Binder design against a putative acetyltransferase

The target is a putative acetyltransferase from Gammaproteobacteria, and the sequence may cover just one domain. The site combines a largely hydrophobic helical surface with neighbouring strands and loops.

Target: MINLEVGTQIHYPILLKVWESSVRATHDFLQEQDIQALRPLLHTYFPDLNITFARLCCDSSIVGFTGVSENRIEMLFVDAAQRGKGVGKRLLRHAIDVQRADELDVNEQNPQAITFYKKHGFETVGRSEVDGQGRPYPLLHMKLRETSQVITYE

Starting binder, 68 residues: MTREERLDREERRLRREFEERHRLVELMLLFPGWSSSEKGREIFYEQLGKAERAYRRLQAFKAARAAQ

Co-folded model of the target and the binder:
């Protein structure tokens, strides 16, 4: 059983631990200095996001969170020990159904994330190639499919 | 320490700084969401600017070293 709650500044330290757990489990090339460099950037970003976190009823632990800005999902992270237990789905459904989020970006080199969002109704609608610095990591722009009808051209 | 050894040491320091800054930018791109809000873009471009400046310092040092 999972309860969703609004995240505020008092939660940021534990949300950073959840983020750290998640990225270590899914990105085994990360080193300690990488985590140390990214953490303050996330902390600086958190106040600009509408954060929802997931708490397990059994032990009150915080095990996942989303960050939403307007209609976009900016972040979604789940503690590694809770993967495959529906935490990510519950957070995503809340972002879609309650927070009205229907867009996100995902790195095209992250096939697990792409598969997860496609499974839950998102489709690729565009692609950013590189920025003005020529970096090789393009982003896929994803948008929630219209669930009520097939698009009909007239 | 010889002059060449001092120059090698400084070049390695500048290269390490650039590589660290560049790596951070690459890591930020693995976790998108920085580009869709004003605050996210501000954070991202600050780090990108730091990497660009580190690159320019490294290249200027290498050019000065090659001229001698």
């Amino acid at each position: 059983m999972i309860n969703l709650e609004v995240g505020t500044q008092i939660h940021y330290p534990i949300l950073l631990k959840v983020w750290e757990s998640s990225v270590r489990a899914t990105h085994d090339f990360l080193q300690e200095q990488d985590i140390q460099a990214l953490r303050p950037l996330l902390h600086t970003y958190f106040p600009d996001l509408n954060i929802t976190f997931a708490r397990l009823c059994c032990d009150s632990s915080i095990v996942g969170f989303t960050g939403v800005s307007e209609n976009r999902i900016e972040m979604l992270f789940v503690d590694a020990a809770q993967r495959g237990k529906g935490v990510g789905k519950r957070l995503l459904r809340h972002a879609i159904d309650v927070q009205r989020a229907d867009e996100l970006d995902v790195n095209e080199q992250n096939p697990q994330a792409i598969t997860f969002y496609k499974k839950h109704g998102f489709e690729t609608v565009g692609r950013s190639e590189v920025d003005g610095q020529g970096r090789p990591y393009p982003l896929l722009h994803m948008k929630l499919r219209e669930t009520s009808q097939v698009i009909t051209y007239e | 320490m010889t002059r060449e050894e001092r120059l090698d040491r400084e070049e390695r320091r500048l290269r390490r700084e650039f590589e660290e800054r560049h790596r951070l930018v690459e890591l930020m791109l693995l976790f998108p969401g920085w580009s869709s809000s004003e605050k996210g873009r501000e954070i991202f471009y600050e780090q990108l600017g730091k990497a660009e400046r580190a690159y320019r310092r490294l290249q200027a040092f290498k050019a000065a070293r090659a001229a001698q």

All structures and binding effects here come from computation, and none has been measured. Each trial mutates the incumbent, the best binder so far, and is compared with it.

1. P32G and I43E alter binder helices 2 and 3, where P32 rests on target D105 and V106, and I43 on target L41, T44 and Y45. The pair makes for a far worse predicted binder, with no reliable placement on the target. Glycine probably loosens the helix start, while glutamate puts charge against a mostly nonpolar patch.

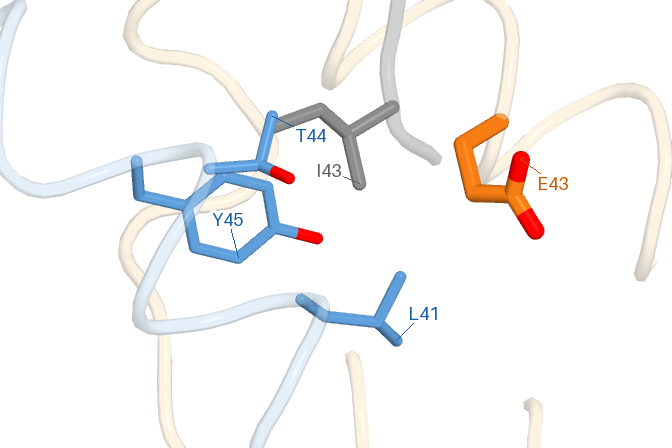
Binder I43E beside target L41, T44 and Y45, with the old side chain gray, the new one orange and target residues blue. Dashes in these pictures mark polar contacts in a single prediction; the discussion ignores those that don't recur across predictions.

2. E26M changes a helix 1 residue with no lasting target contact, and E52P a helix 3 residue that grazes target Q133. The modelled variant behaves as a severely compromised binder and finds no dependable pose. Lost contacts explain little, but proline may disrupt helix 3.

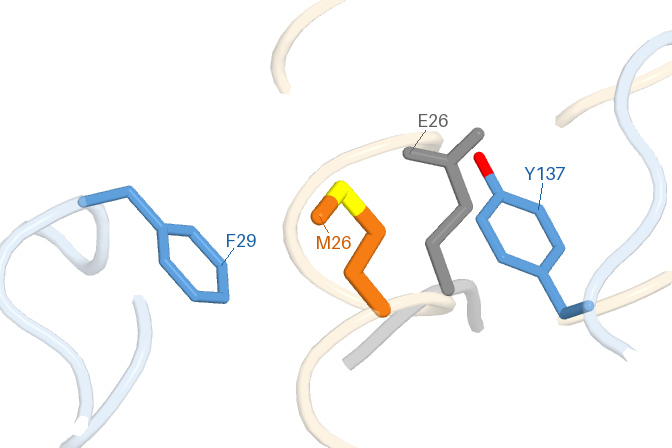
Binder E26M with target F29 and Y137.

3. F18A in helix 1 and R41K in helix 3 replace residues that do not consistently reach the target. The predicted binding outcome is a gain, and both mutations enter the incumbent. Neither new side chain engages the target, so contacts do not explain the improvement.

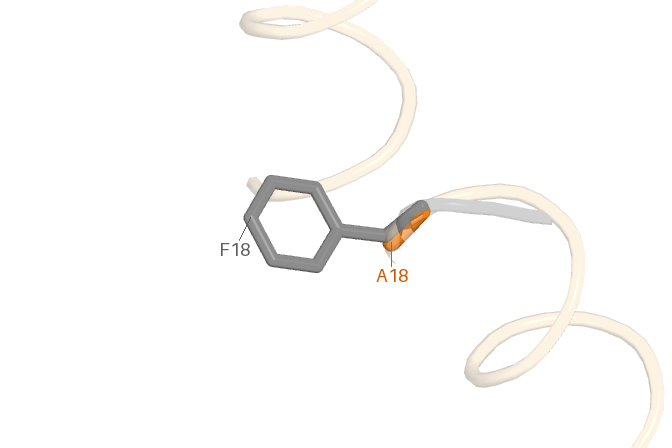
Binder F18A, with no target residue near enough to draw.

4. L30R replaces a helix 1 leucine lying against target F29, and K39N a helix 3 lysine lying along target Y45 and D48. Together they badly hurt predicted binding. The binder adopts a different pose, with R30 hydrogen-bonding to target Y117 and the backbone of I73 and D105, and N39 only brushing target Q109. These bonds apparently cannot make up for the original fit.

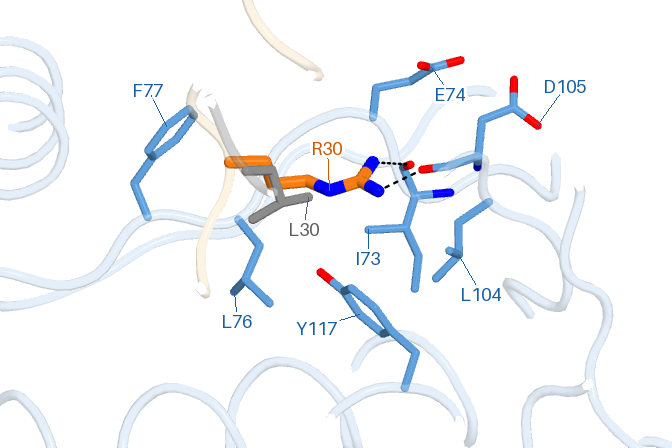
Binder L30R among target residues including I73, L76, D105 and Y117, with the old binder laid onto the new pose.

5. G40Y and I43V both sit in helix 3, where G40 skims target Y45 and I43 meets target L41, T44 and Y45. Judged against the incumbent, they confer sharply diminished predicted binding, and the pose becomes uncertain. Tyrosine may crowd the target helix, or valine may underfill the patch.

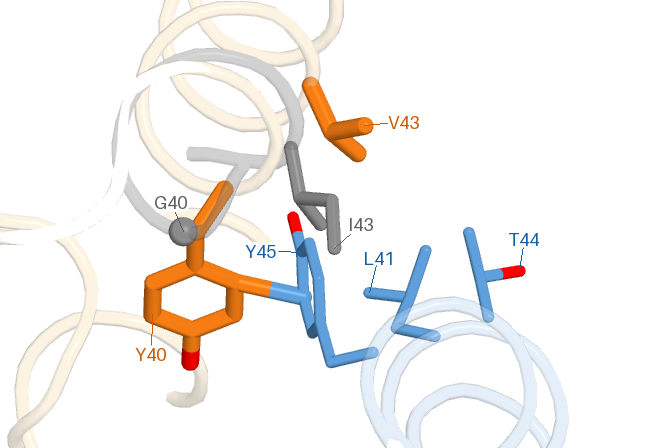
Binder I43V and G40Y with target L41, T44 and Y45.

6. K39S and E52Y replace helix 3 residues that contact target Y45 and D48, and target Q133, respectively. The variant is predicted to bind less strongly than the incumbent. S39 keeps D48 but loses Y45, and Y52 has no stable partner. Binder S36 gains a hydrogen bond to target R72, while binder L29 loses its backbone bond to target N107. Serine may lack both the reach and the charge that suit this spot.

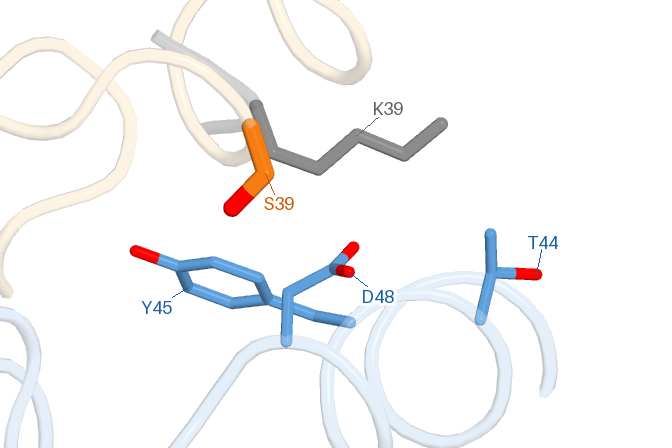
Binder K39S with target T44, Y45 and D48.

7. L24A shortens a helix 1 leucine set against target A37, L38 and L41. F31K replaces a loop phenylalanine nestled among target V23, H27, L30 and L38. The result is a much worse predicted binder with no trustworthy pose. Removing hydrophobic bulk and burying a charge are both plausible causes.

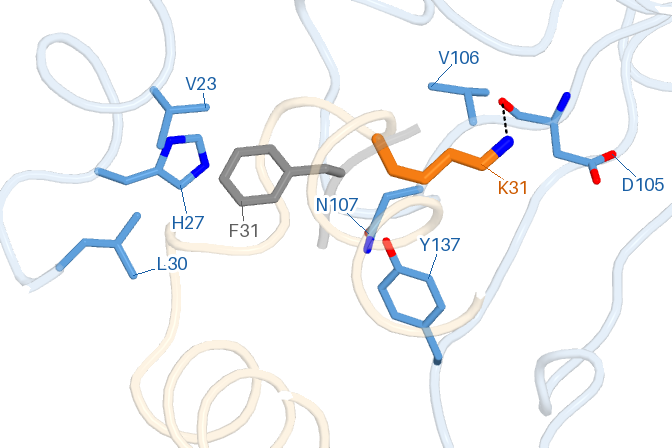
Binder F31K with target residues including V23, H27 and L30.

8. L48M changes a helix 3 residue that makes no sustained target contact. In the model, the variant is about equivalent to the incumbent and is not kept. Methionine also stays clear of the target, and a new hydrogen bond from binder S36 to target R72 brings no evident benefit.

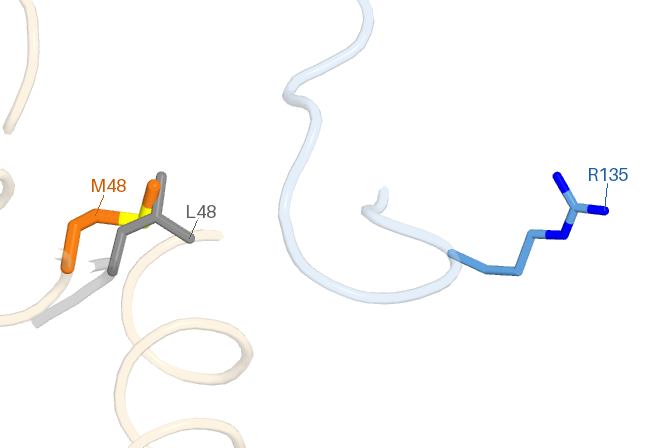
Binder L48M with target R135.

9. L29H alters a helix 1 residue that touches target Y137 and bonds through its backbone to target N107. S37W replaces a loop serine hydrogen-bonded to target Y45. The computed outcome is a large loss. H29 contacts target V130 and Y137, and W37 contacts target Y45 and E74, but both original hydrogen bonds disappear, as does that from binder S36 to target E74. Tryptophan may be too bulky for this polar cluster.

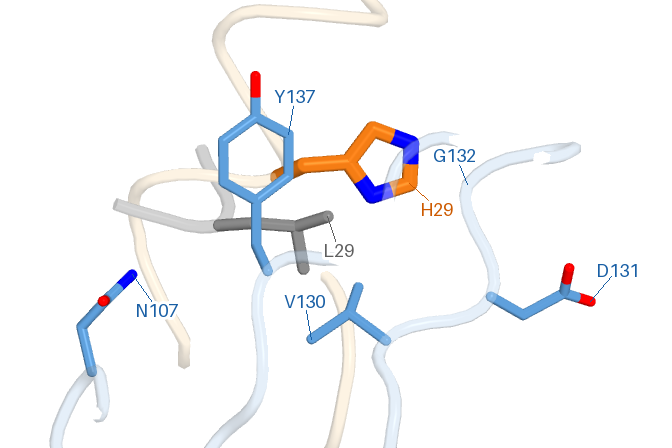
Binder L29H with target N107, V130, D131, G132 and Y137.

10. S35R changes a helix 2 serine that only grazes target D105 and L139 in the incumbent, and F44Y a helix 3 residue without regular target contact. The pair helps predicted binding and is carried forward. R35 reaches target V130, and binder E26 meets target G132, although binder L29 loses its bond to target N107 and binder F31 its contact with target L38. Y44 stays off the target, so arginine's reach is a plausible but unisolated cause.

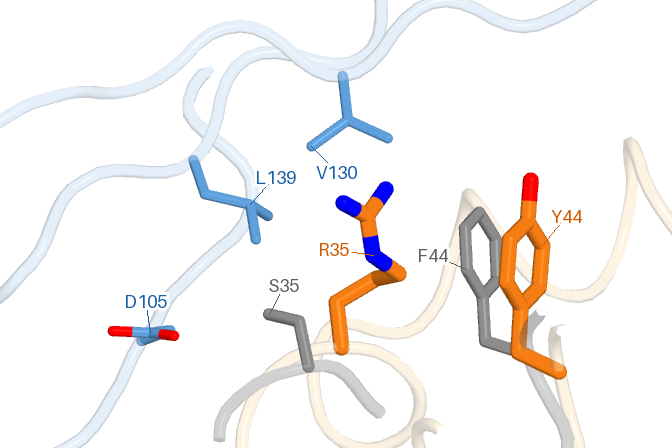
Binder S35R and F44Y with target D105, V130 and L139.

11. L24V trims the binder leucine facing target A37, L38 and L41, while K39L replaces the lysine beside target Y45 and D48. They confer greatly diminished predicted binding. V24 loses L38 and hardly reaches the other two, suggesting it is too short. L39 keeps both neighbours but offers no positive charge to D48.

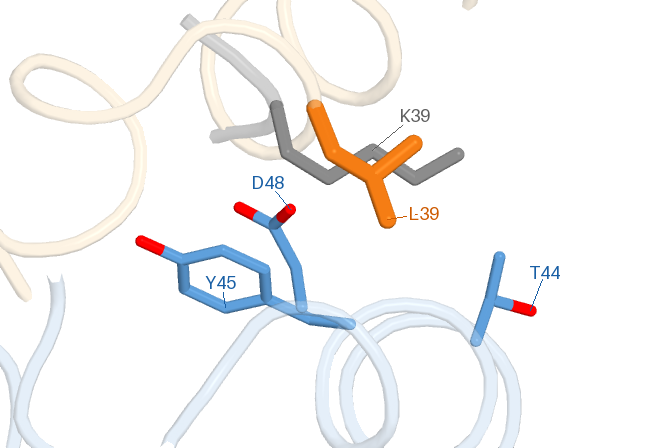
Binder K39L with target T44, Y45 and D48.

12. W34F changes the helix 2 aromatic that sits against target L41, L42 and Y45. The variant is predicted to bind more strongly and becomes the incumbent. F34 retains those partners. Binder E26 gains a salt bridge to target R135, binder L30 a backbone bond to target N107, and binder F31 its former contact with target L38, while contacts with target G132 and Q133 go. The smaller ring probably lets the binder settle better.

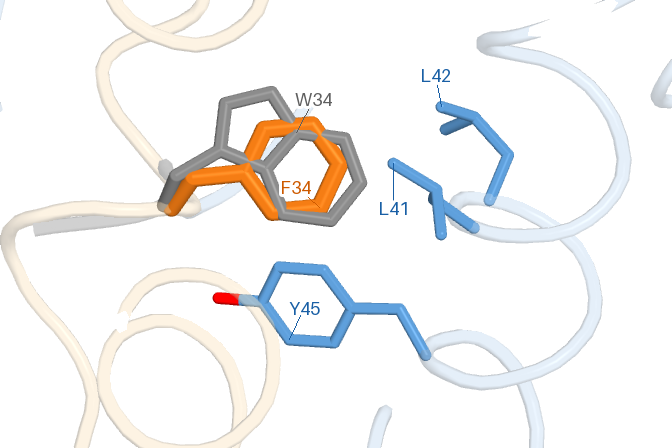
Binder W34F with target L41, L42 and Y45.

13. L24Y and L30E replace two helix 1 leucines. The first contacts target A37, L38 and L41, and the second contacts target H27, F29 and Y137 and bonds through its backbone to target N107. The pair makes for a far worse predicted binder. Y24 keeps only A37, E30 loses Y137, and binder L27 leaves target L38. Tyrosine seems to fit poorly, and glutamate is an unlikely match for aromatic surroundings.

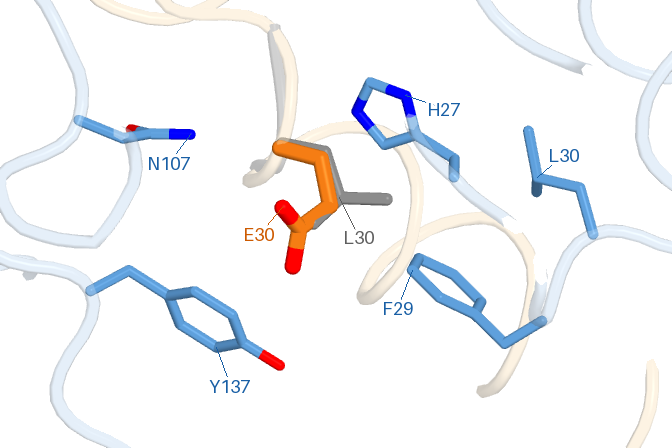
Binder L30E with target H27, F29, L30, N107 and Y137.

14. L30W enlarges the binder leucine among target H27, F29 and Y137, and G40R adds a side chain where helix 3 skims target Y45. The modelled variant is a heavily compromised binder. W30 trades Y137 for side-chain contact with target N107 and Q109, and R40 lies on Y45 and forms a salt bridge with target D48. However, binder L24 loses target L38 and binder R35 loses target V130, so the added bulk may unseat existing contacts.

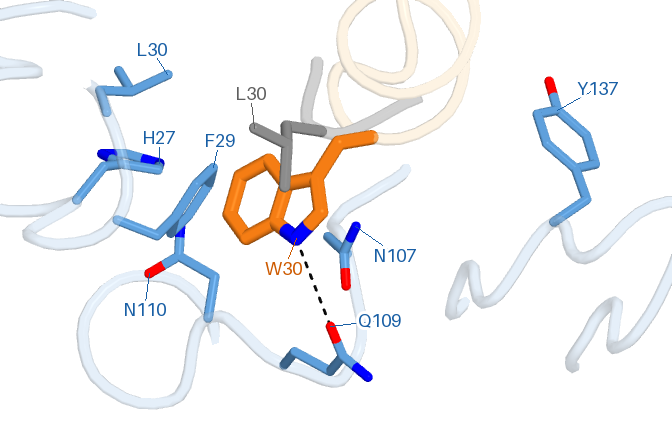
Binder L30W with target residues including H27, F29, N107, Q109 and Y137.

15. H22D changes a helix 1 histidine in faint contact with target R135. The predicted outcome is a wash, and the incumbent stays. D22 forms a salt bridge with R135, and the backbone bond to target N107 passes from binder L30 to L29. A peripheral ion pair may barely repay the cost of shedding water.

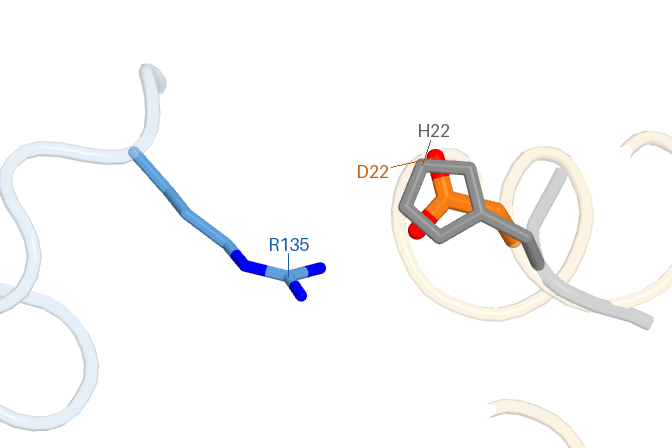
Binder H22D with target R135.

16. H22D is combined with E26S, altering both the binder histidine that brushes target R135 and the glutamate that forms a salt bridge with it. This neither helps nor hurts predicted binding appreciably, and is not kept. D22 supplies the salt bridge, while S26 hydrogen-bonds to R135 and touches target P136. The E26 charge thus appears dispensable, at least with D22 present.

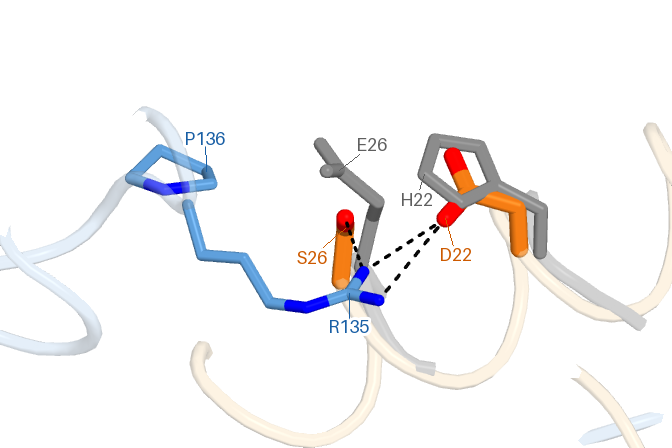
Binder E26S and H22D with target R135 and P136.

17. L30S shrinks the binder leucine among target H27, F29 and Y137, and F34I replaces the ring against target L41, L42 and Y45. They confer much weaker predicted binding. The pose shifts, leaving S30 with only H27 and I34 with only Y45, and binder L24 and M28 both lose target L41. The smaller side chains probably underfill both patches.

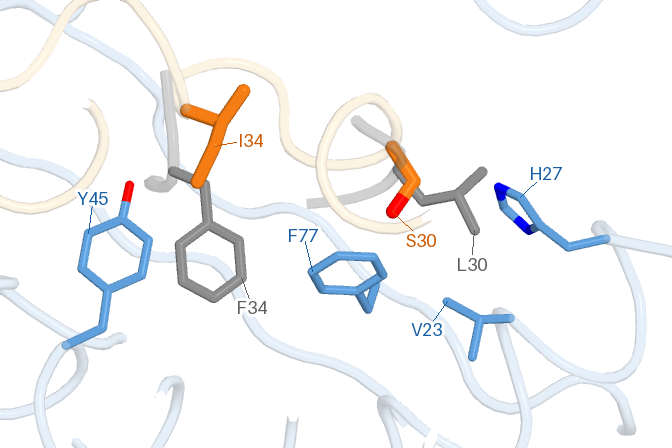
Binder L30S and F34I with target V23, H27, Y45 and F77, the old binder laid onto the new pose.

The best design is the incumbent from trial 12, carrying F18A, W34F, S35R, R41K and F44Y. It is predicted to bind far better than the start, with a confidently modelled interface.

Final binder: MTREERLDREERRLRREAEERHRLVELMLLFPGFRSSEKGKEIYYEQLGKAERAYRRLQAFKAARAAQ

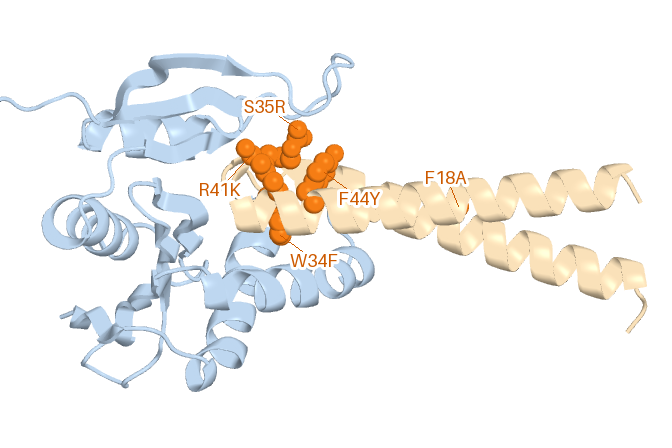
The final complex, with the target pale blue, the binder pale orange and the side chains that differ from the start shown as orange spheres.

The predictions favor close hydrophobic coverage of the target's helical surface, from L38 to Y45, by binder L24, L27, M28, F34 and I43. At binder position 34, phenylalanine is preferred to tryptophan. Binder F31 fits against target W19, V23 and L38, binder L30 against target H27, F29 and Y137, and binder P32 against target D105, V106 and L139.

Around this core, they favor small hydrogen-bonding residues at binder 36 and 37 for target E74 and Y45, a long cation at 39 beside target D48, and possibly arginine at 35 reaching target V130 and L139. Binder R23 pairs with target D34, whereas extra polar contacts with target R135 bring no predicted gain.

They disfavor charge at binder 30, 31 and 43, resizing the leucines at 24 and 30, bulk at 37 and 40, and proline within helix 3. Each of these warnings rests on paired mutations, so the blame at any single position remains an inference.